Mutating a nanobody against a phage glutaredoxin domain

The target was a glutaredoxin domain-containing protein from Tinduovirus TIN3, and the binder was a 122-residue nanobody.

Target sequence: MKITVFTLPDCAPCSQVKADLNTLGLEFEEVPARENRERWESVVARFPSDRKTGLPCTLIEDGDRTNFIVGWYTGYKDAVKRMTNGE

Starting nanobody: QVQLVESGGGSVQPGESLRLSCQASGRGSNFDEMAWYRQAPGKQRELVARISRGGDTKYGDSAWGRFTISRDNTRNTVYLQMTSLNVEDTAVYYCNGVNPDPRHKEILNGYWGRGTQVTVSS

Modelled complex:
Amino acid sequence: MKITVFTLPDCAPCSQVKADLNTLGLEFEEVPARENRERWESVVARFPSDRKTGLPCTLIEDGDRTNFIVGWYTGYKDAVKRMTNGE
Amino acid sequence: QVQLVESGGGSVQPGESLRLSCQASGRGSNFDEMAWYRQAPGKQRELVARISRGGDTKYGDSAWGRFTISRDNTRNTVYLQMTSLNVEDTAVYYCNGVNPDPRHKEILNGYWGRGTQVTVSS
């Protein structure tokens, strides 16, 4: 299982994402989107064409399954816990 | 348990055509978006083509004008018709499906197939 967080500088929601992942004891790769444009665009291309994308974006990869969480919200930590504990 | 199973890969000569198929099955496999990606040795996986449930398409730069994506929602299958193949098209081609989580609006669920090899050589 691999967790990647695409981030921006000076980004309060990005700080919340990282804090929640640290509280869960989960390792992740932080990828600043501006310095990694091709990698970020490859993720954006996987979204449905009628869906807005945004940063931060959490990518959770486990075998052939990939989940994306757009942004940060109050339920973020619970959603990650569900995805990493048997979903 | 969602499964995506690709078929139709093989070896061909430059200028020939191939048709790839990917059948989705399992609960949650009615995808909003289905796509073909490919990965050549030493390269990153790149978009070839994608198609929405309603039939809207987008093509990657390498596929534009030569490849056609289509889907049959009654068979839960996506196709890639490849024409005018050249050696640079040699890669493993992967099927991908993505849809919104039914319970959580911030979440997208994505799935990959195991891939099918396409080899173009003279």

Numbering is sequential along each chain, rather than by an antibody scheme. The site comprised the target's strand from Arg65 to Val70, a helix end and loop around Phe47, and a helix bearing Met83. Each variant was made from, and compared with, the best design so far, called the incumbent. All structures and outcomes here are computed predictions, untested by experiment.

E106W replaced a CDR3 glutamate that packed on target Tyr73 and made a backbone hydrogen bond with target Val70. In the modelled complex, this variant bound far more favorably and became the incumbent. The tryptophan kept both contacts, added packing on target Arg51, Lys52 and Tyr76, and hydrogen-bonded to Tyr76 through its backbone. Its broad ring probably suited these aromatic and long-chain neighbors.

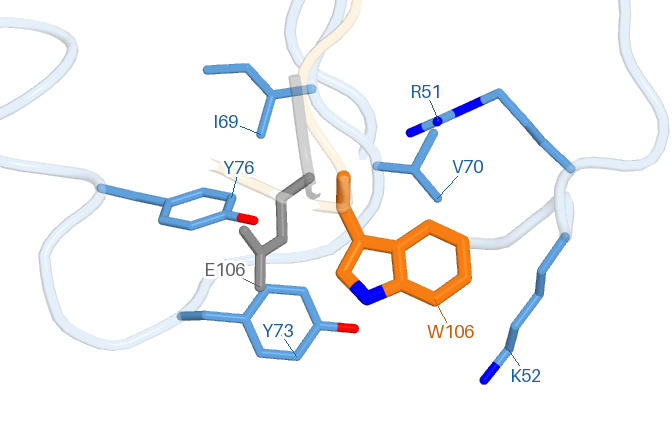
E106W near target Arg51, Lys52, Tyr73 and Tyr76, with the old side chain gray, the new one orange and target residues blue. Each close-up shows one of several predicted models, with close polar atoms joined by dashes; a bond that most other predictions lack is treated as absent in the text.

R50F changed a CDR2 arginine that hydrogen-bonded to the backbone of target Ala45 and lay against Pro48. Predicted affinity fell sharply, and no reliable binding arrangement emerged. Phenylalanine cannot donate that hydrogen bond, a plausible cause.

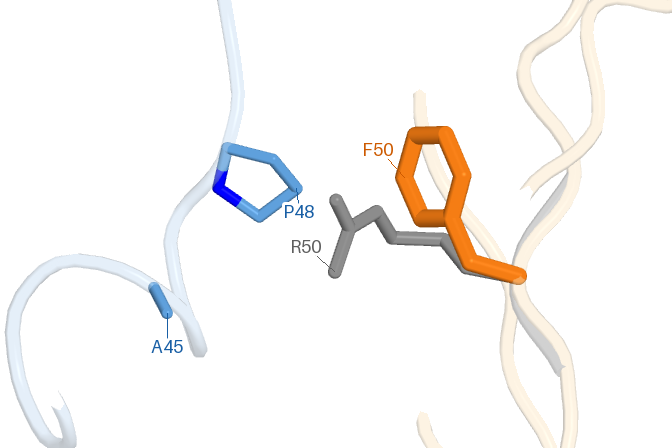
R50F laid onto the earlier pose, near target Ala45 and Pro48.

N109R/Y111N altered a CDR3 asparagine hydrogen-bonded to target Asn67 and a tyrosine resting on target Arg65. Computed engagement was greatly reduced. The model could not place the binder with confidence, and neither mutation could be blamed individually.

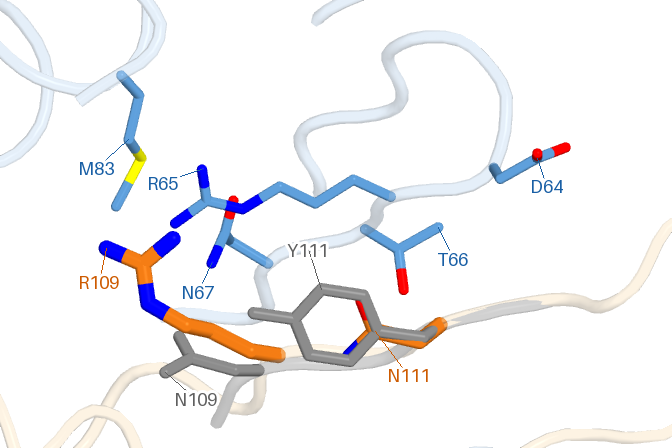
N109R/Y111N laid onto the earlier pose, near target Arg65 and Asn67.

Y111R changed only the tyrosine on target Arg65. This binder was predicted to stick less well than the incumbent. The arginine packed on target Asp64 and Arg65 and formed a salt bridge with Asp64, but repulsion from Arg65 may have outweighed that gain.

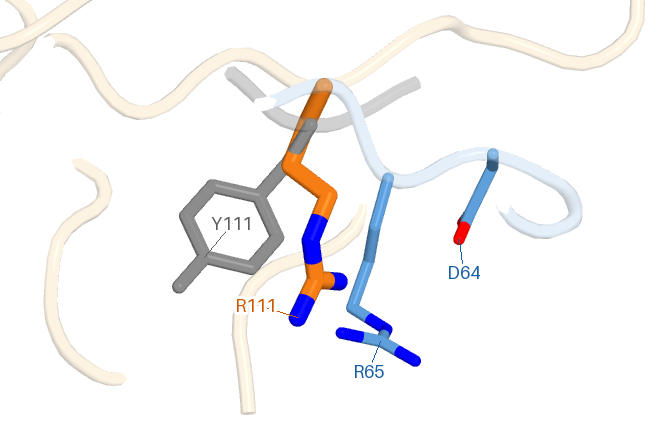
Y111R beside target Asp64 and Arg65.

Y111G removed the same ring from target Arg65, leaving no side chain. Modelled binding was far less favorable. The glycine only grazed target Asp64, the binder shifted, and its Asn109 lost the hydrogen bond to target Asn67. The ring may have steadied the whole segment.

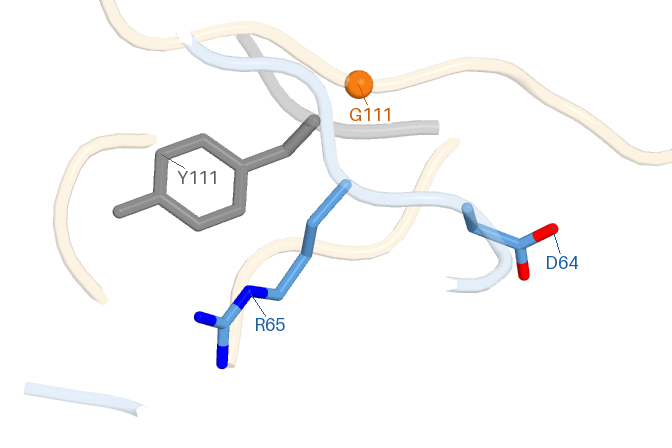
Y111G beside target Asp64 and Arg65.

Y111A put a methyl group in place of the ring on target Arg65. Expected affinity dropped steeply, and the placement became uncertain. Together, these variants suggested that position 111 needed a side chain large enough to cover Arg65, preferably without sharing its charge.

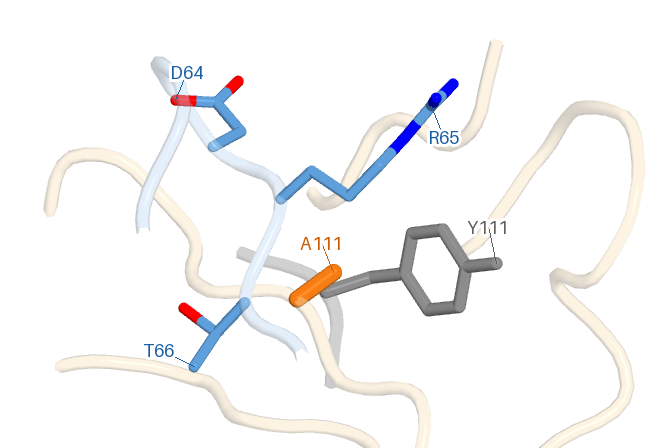
Y111A near target Asp64, Arg65 and Thr66.

V98L enlarged a CDR3 valine that touched target Phe47. Predicted engagement was much weaker. The leucine contacted target Pro48 and Phe68 instead, and binder Gly110 lost a hydrogen bond to target Thr66, though new ones formed elsewhere. The extra bulk may have disturbed a close fit.

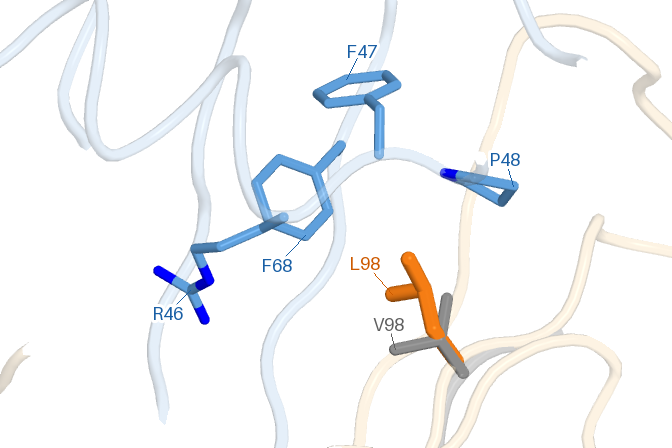
V98L among target Phe47, Pro48 and Phe68.

W106G/N109T removed the tryptophan lying on target Arg51, Lys52, Tyr73 and Tyr76, and replaced the asparagine bonded to target Asn67. The binder was predicted to stick better, and this variant became the incumbent. Gly106 retained the backbone bonds to target Val70 and Tyr76, while Thr109 both hydrogen-bonded to Asn67 and packed against it. Threonine favors extended strands, which may have helped, but neither mutation was tried alone. The contacts did not explain why the ring could be spared.

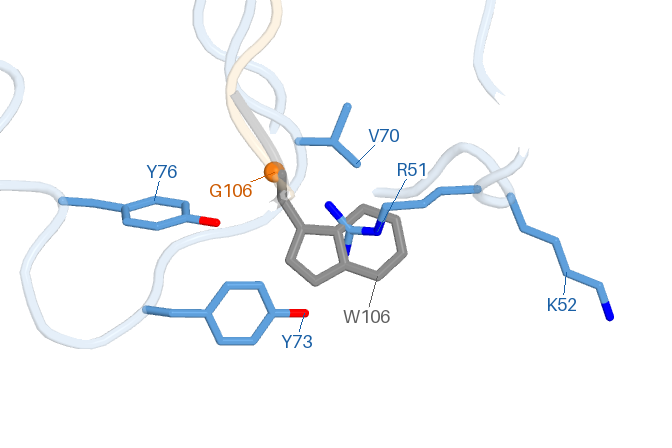
W106G near target Arg51, Lys52, Val70, Tyr73 and Tyr76.

H104S/I107M changed a CDR3 histidine touching target Tyr76 and an isoleucine packed on target Ile69, Tyr76 and Met83. In the model, the variant bound about as favorably as the incumbent, which was retained. The serine hydrogen-bonded to target Arg82, and the methionine spread across target Asn67, Ile69, Ala79 and Met83. Another sizeable nonpolar side chain seemed acceptable here, although opposing effects could have cancelled.

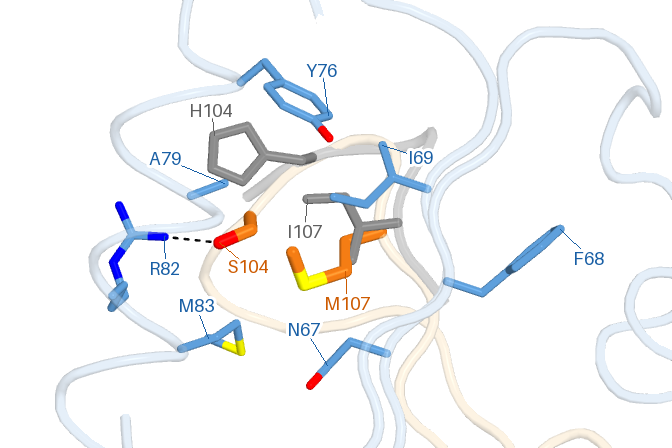
H104S/I107M near target Ile69, Tyr76, Ala79, Arg82 and Met83.

E33A/I107T shortened a CDR1 glutamate resting on target Pro48 and made the same isoleucine smaller and more polar. Computed affinity fell a long way. The binder moved, the alanine scarcely reached Pro48, and the threonine kept target Ile69 and Met83 but lost Tyr76. Reduced packing at either site could have been responsible.

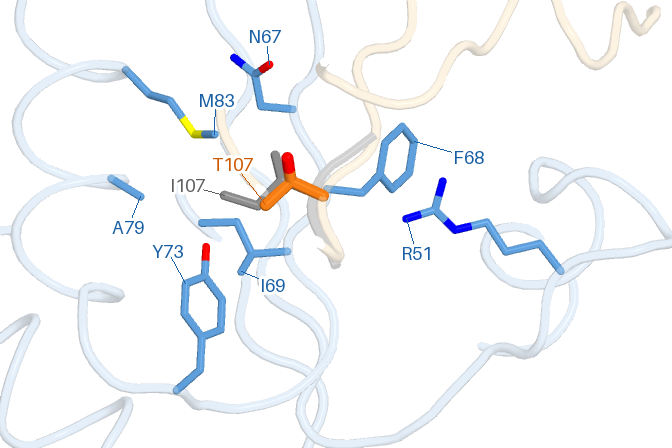
I107T near target Ile69, Ala79 and Met83.

L108K/G110W replaced a leucine that packed on target Phe47 and paired its backbone with Phe68, and a glycine whose backbone paired with target Thr66. Modelled engagement was strongly reduced. The tryptophan kept the Thr66 pairing and reached Phe47 and Phe68, but the lysine lost both of leucine's contacts, its backbone bonding to target Asn67 instead. Binder residues 33, 50 and 98 also lost contacts around Phe47. Charge, bulk or both probably disrupted this nonpolar patch.

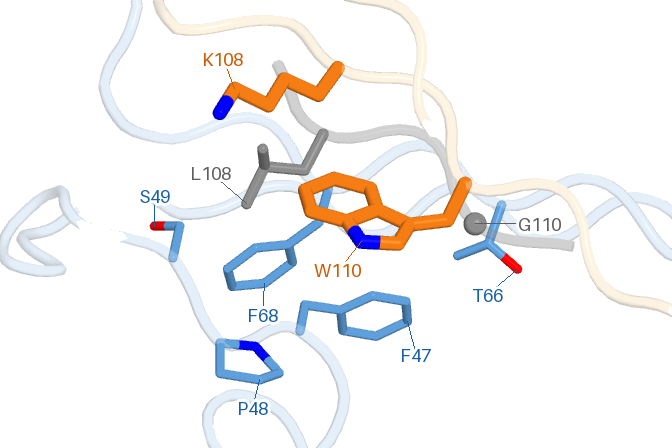
L108K/G110W near target Phe47, Thr66 and Phe68.

I107Y/L108K changed the isoleucine on target Ile69, Tyr76 and Met83 along with the leucine on target Phe47. The binder was expected to stick far worse, and no dependable pose was found. Lysine's charge beside an aromatic patch was again a suspect, but the larger tyrosine could also have contributed.

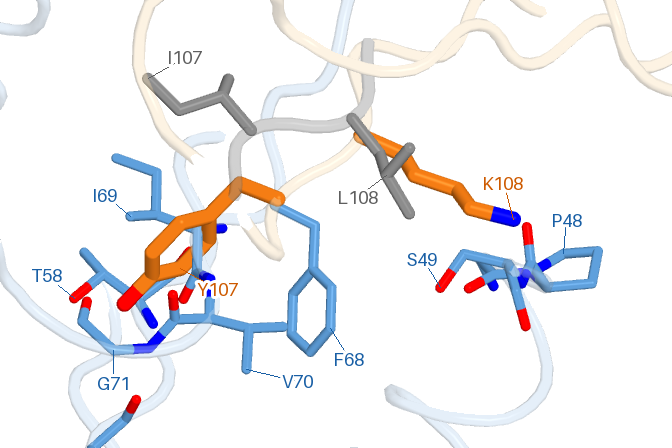
I107Y/L108K laid onto the earlier pose, near target Phe47, Phe68 and Ile69.

G110N added a polar side chain to the glycine paired with target Thr66. Binding was predicted to be far less favorable, with the complex too uncertain to interpret. There may have been little room for a side chain in the existing arrangement.

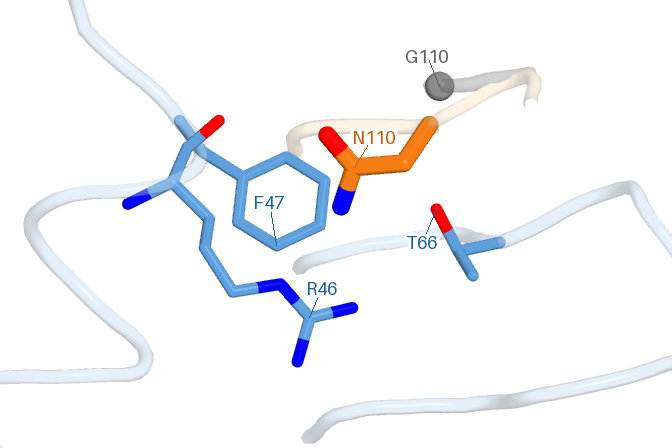
G110N laid onto the earlier pose, near target Arg46, Phe47 and Thr66.

G110D put an acid at the same position opposite target Thr66. Predicted affinity fell. The aspartate kept the backbone pairing, touched target Phe68 and formed a salt bridge with target Arg46, but the binder shifted. The bridge may have partly offset the crowding, which would explain a smaller loss than with asparagine.

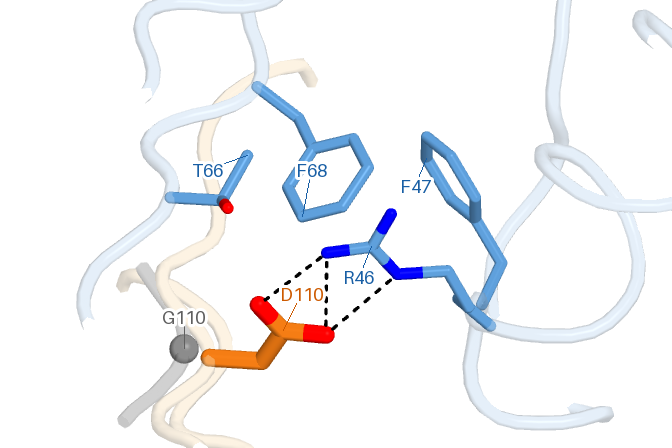
G110D among target Arg46, Phe47, Thr66 and Phe68.

I107V/G110S trimmed the isoleucine on target Ile69, Tyr76 and Met83 and gave the glycine opposite target Thr66 a small side chain. Computed engagement dropped greatly. The valine exchanged Tyr76 for target Asn67, while the serine touched target Phe47 and kept its backbone pairing. These modest changes did not clearly account for so large a loss.

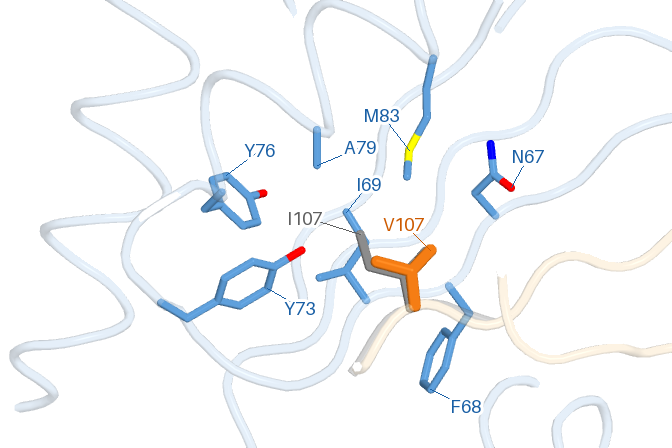
I107V near target Asn67, Ile69, Tyr76 and Met83.

R50K/G110V changed the arginine contacting target Ala45 and Pro48, plus the glycine paired with target Thr66. This binder was predicted to stick much less well. The pose shifted, with the lysine leaving both partners for a salt bridge to target Asp50. The valine met target Pro48 and Phe68 but lost the Thr66 pairing. The new contacts apparently could not replace the lost backbone bonds.

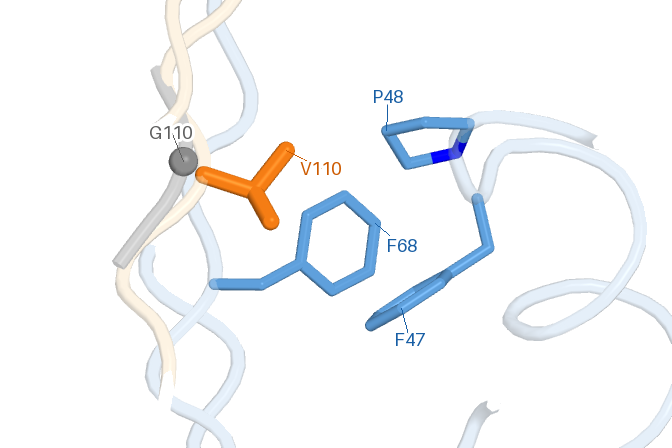
G110V near target Phe47, Pro48 and Phe68, with the old binder laid onto the new pose.

E33H replaced the CDR1 glutamate resting on target Pro48. In the modelled complex, the variant bound more favorably and became the incumbent. The histidine still packed on Pro48, while binder Arg103 gained contact with target Arg82, despite their like charges, and binder His104 with target Tyr73. A largely neutral ring may suit proline's nonpolar face better than a carboxylate does.

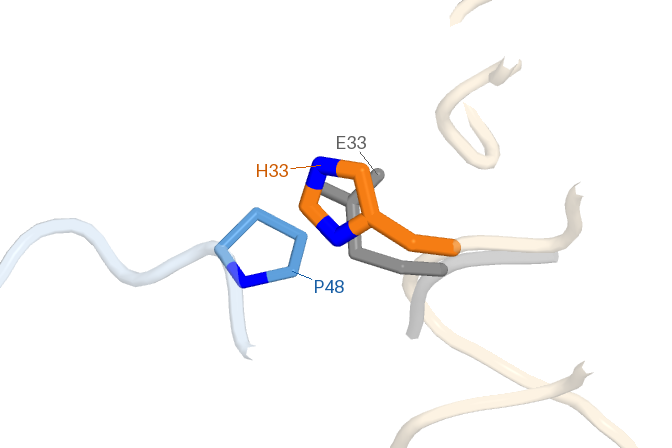
E33H beside target Pro48.

That variant was the best overall, carrying E33H/E106G/N109T relative to the start. It had a confidently modelled interface and was predicted to bind far better than the starting nanobody.

Final nanobody: QVQLVESGGGSVQPGESLRLSCQASGRGSNFDHMAWYRQAPGKQRELVARISRGGDTKYGDSAWGRFTISRDNTRNTVYLQMTSLNVEDTAVYYCNGVNPDPRHKGILTGYWGRGTQVTVSS

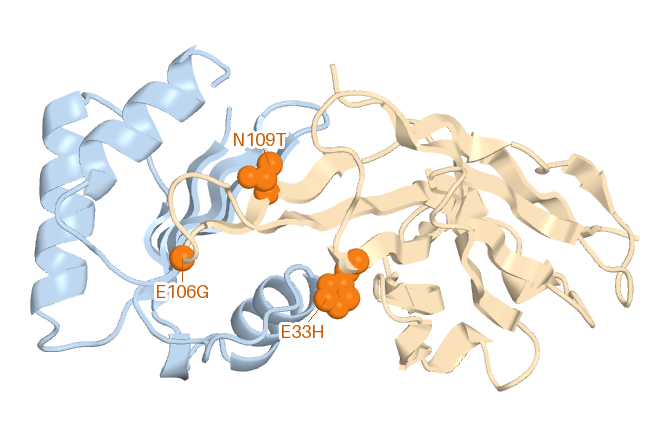
The whole final complex, with the target pale blue, the binder pale orange and side chains that differ from the start as orange spheres.

The predictions favored a binder that runs along the target's strand, with the backbones of residues 106, 108, 110 and 112 bonded to target Val70, Phe68, Thr66 and Asp64. Between these, they favored a sizeable nonpolar side chain at 107 for target Ile69 and Met83, a hydrogen-bonding one at 109 for Asn67, and tyrosine at 111 over Arg65. Position 106 did well with tryptophan, or with glycine when accompanied by Thr109. Around target Phe47 and Pro48, the preferred binder residues were Val98, Leu108, His33 and Arg50, with that arginine also bonding to the backbone of target Ala45.

The predictions argued against any side chain tried at 110, extra bulk at 98, small or positive residues at 111, and replacing Arg50. Lysine at 108 and smaller residues at 107 also looked unfavorable, though they were tried only in combinations. No variant that gained a salt bridge was predicted to improve on its incumbent, so preserving backbone pairing and close packing appeared to matter more.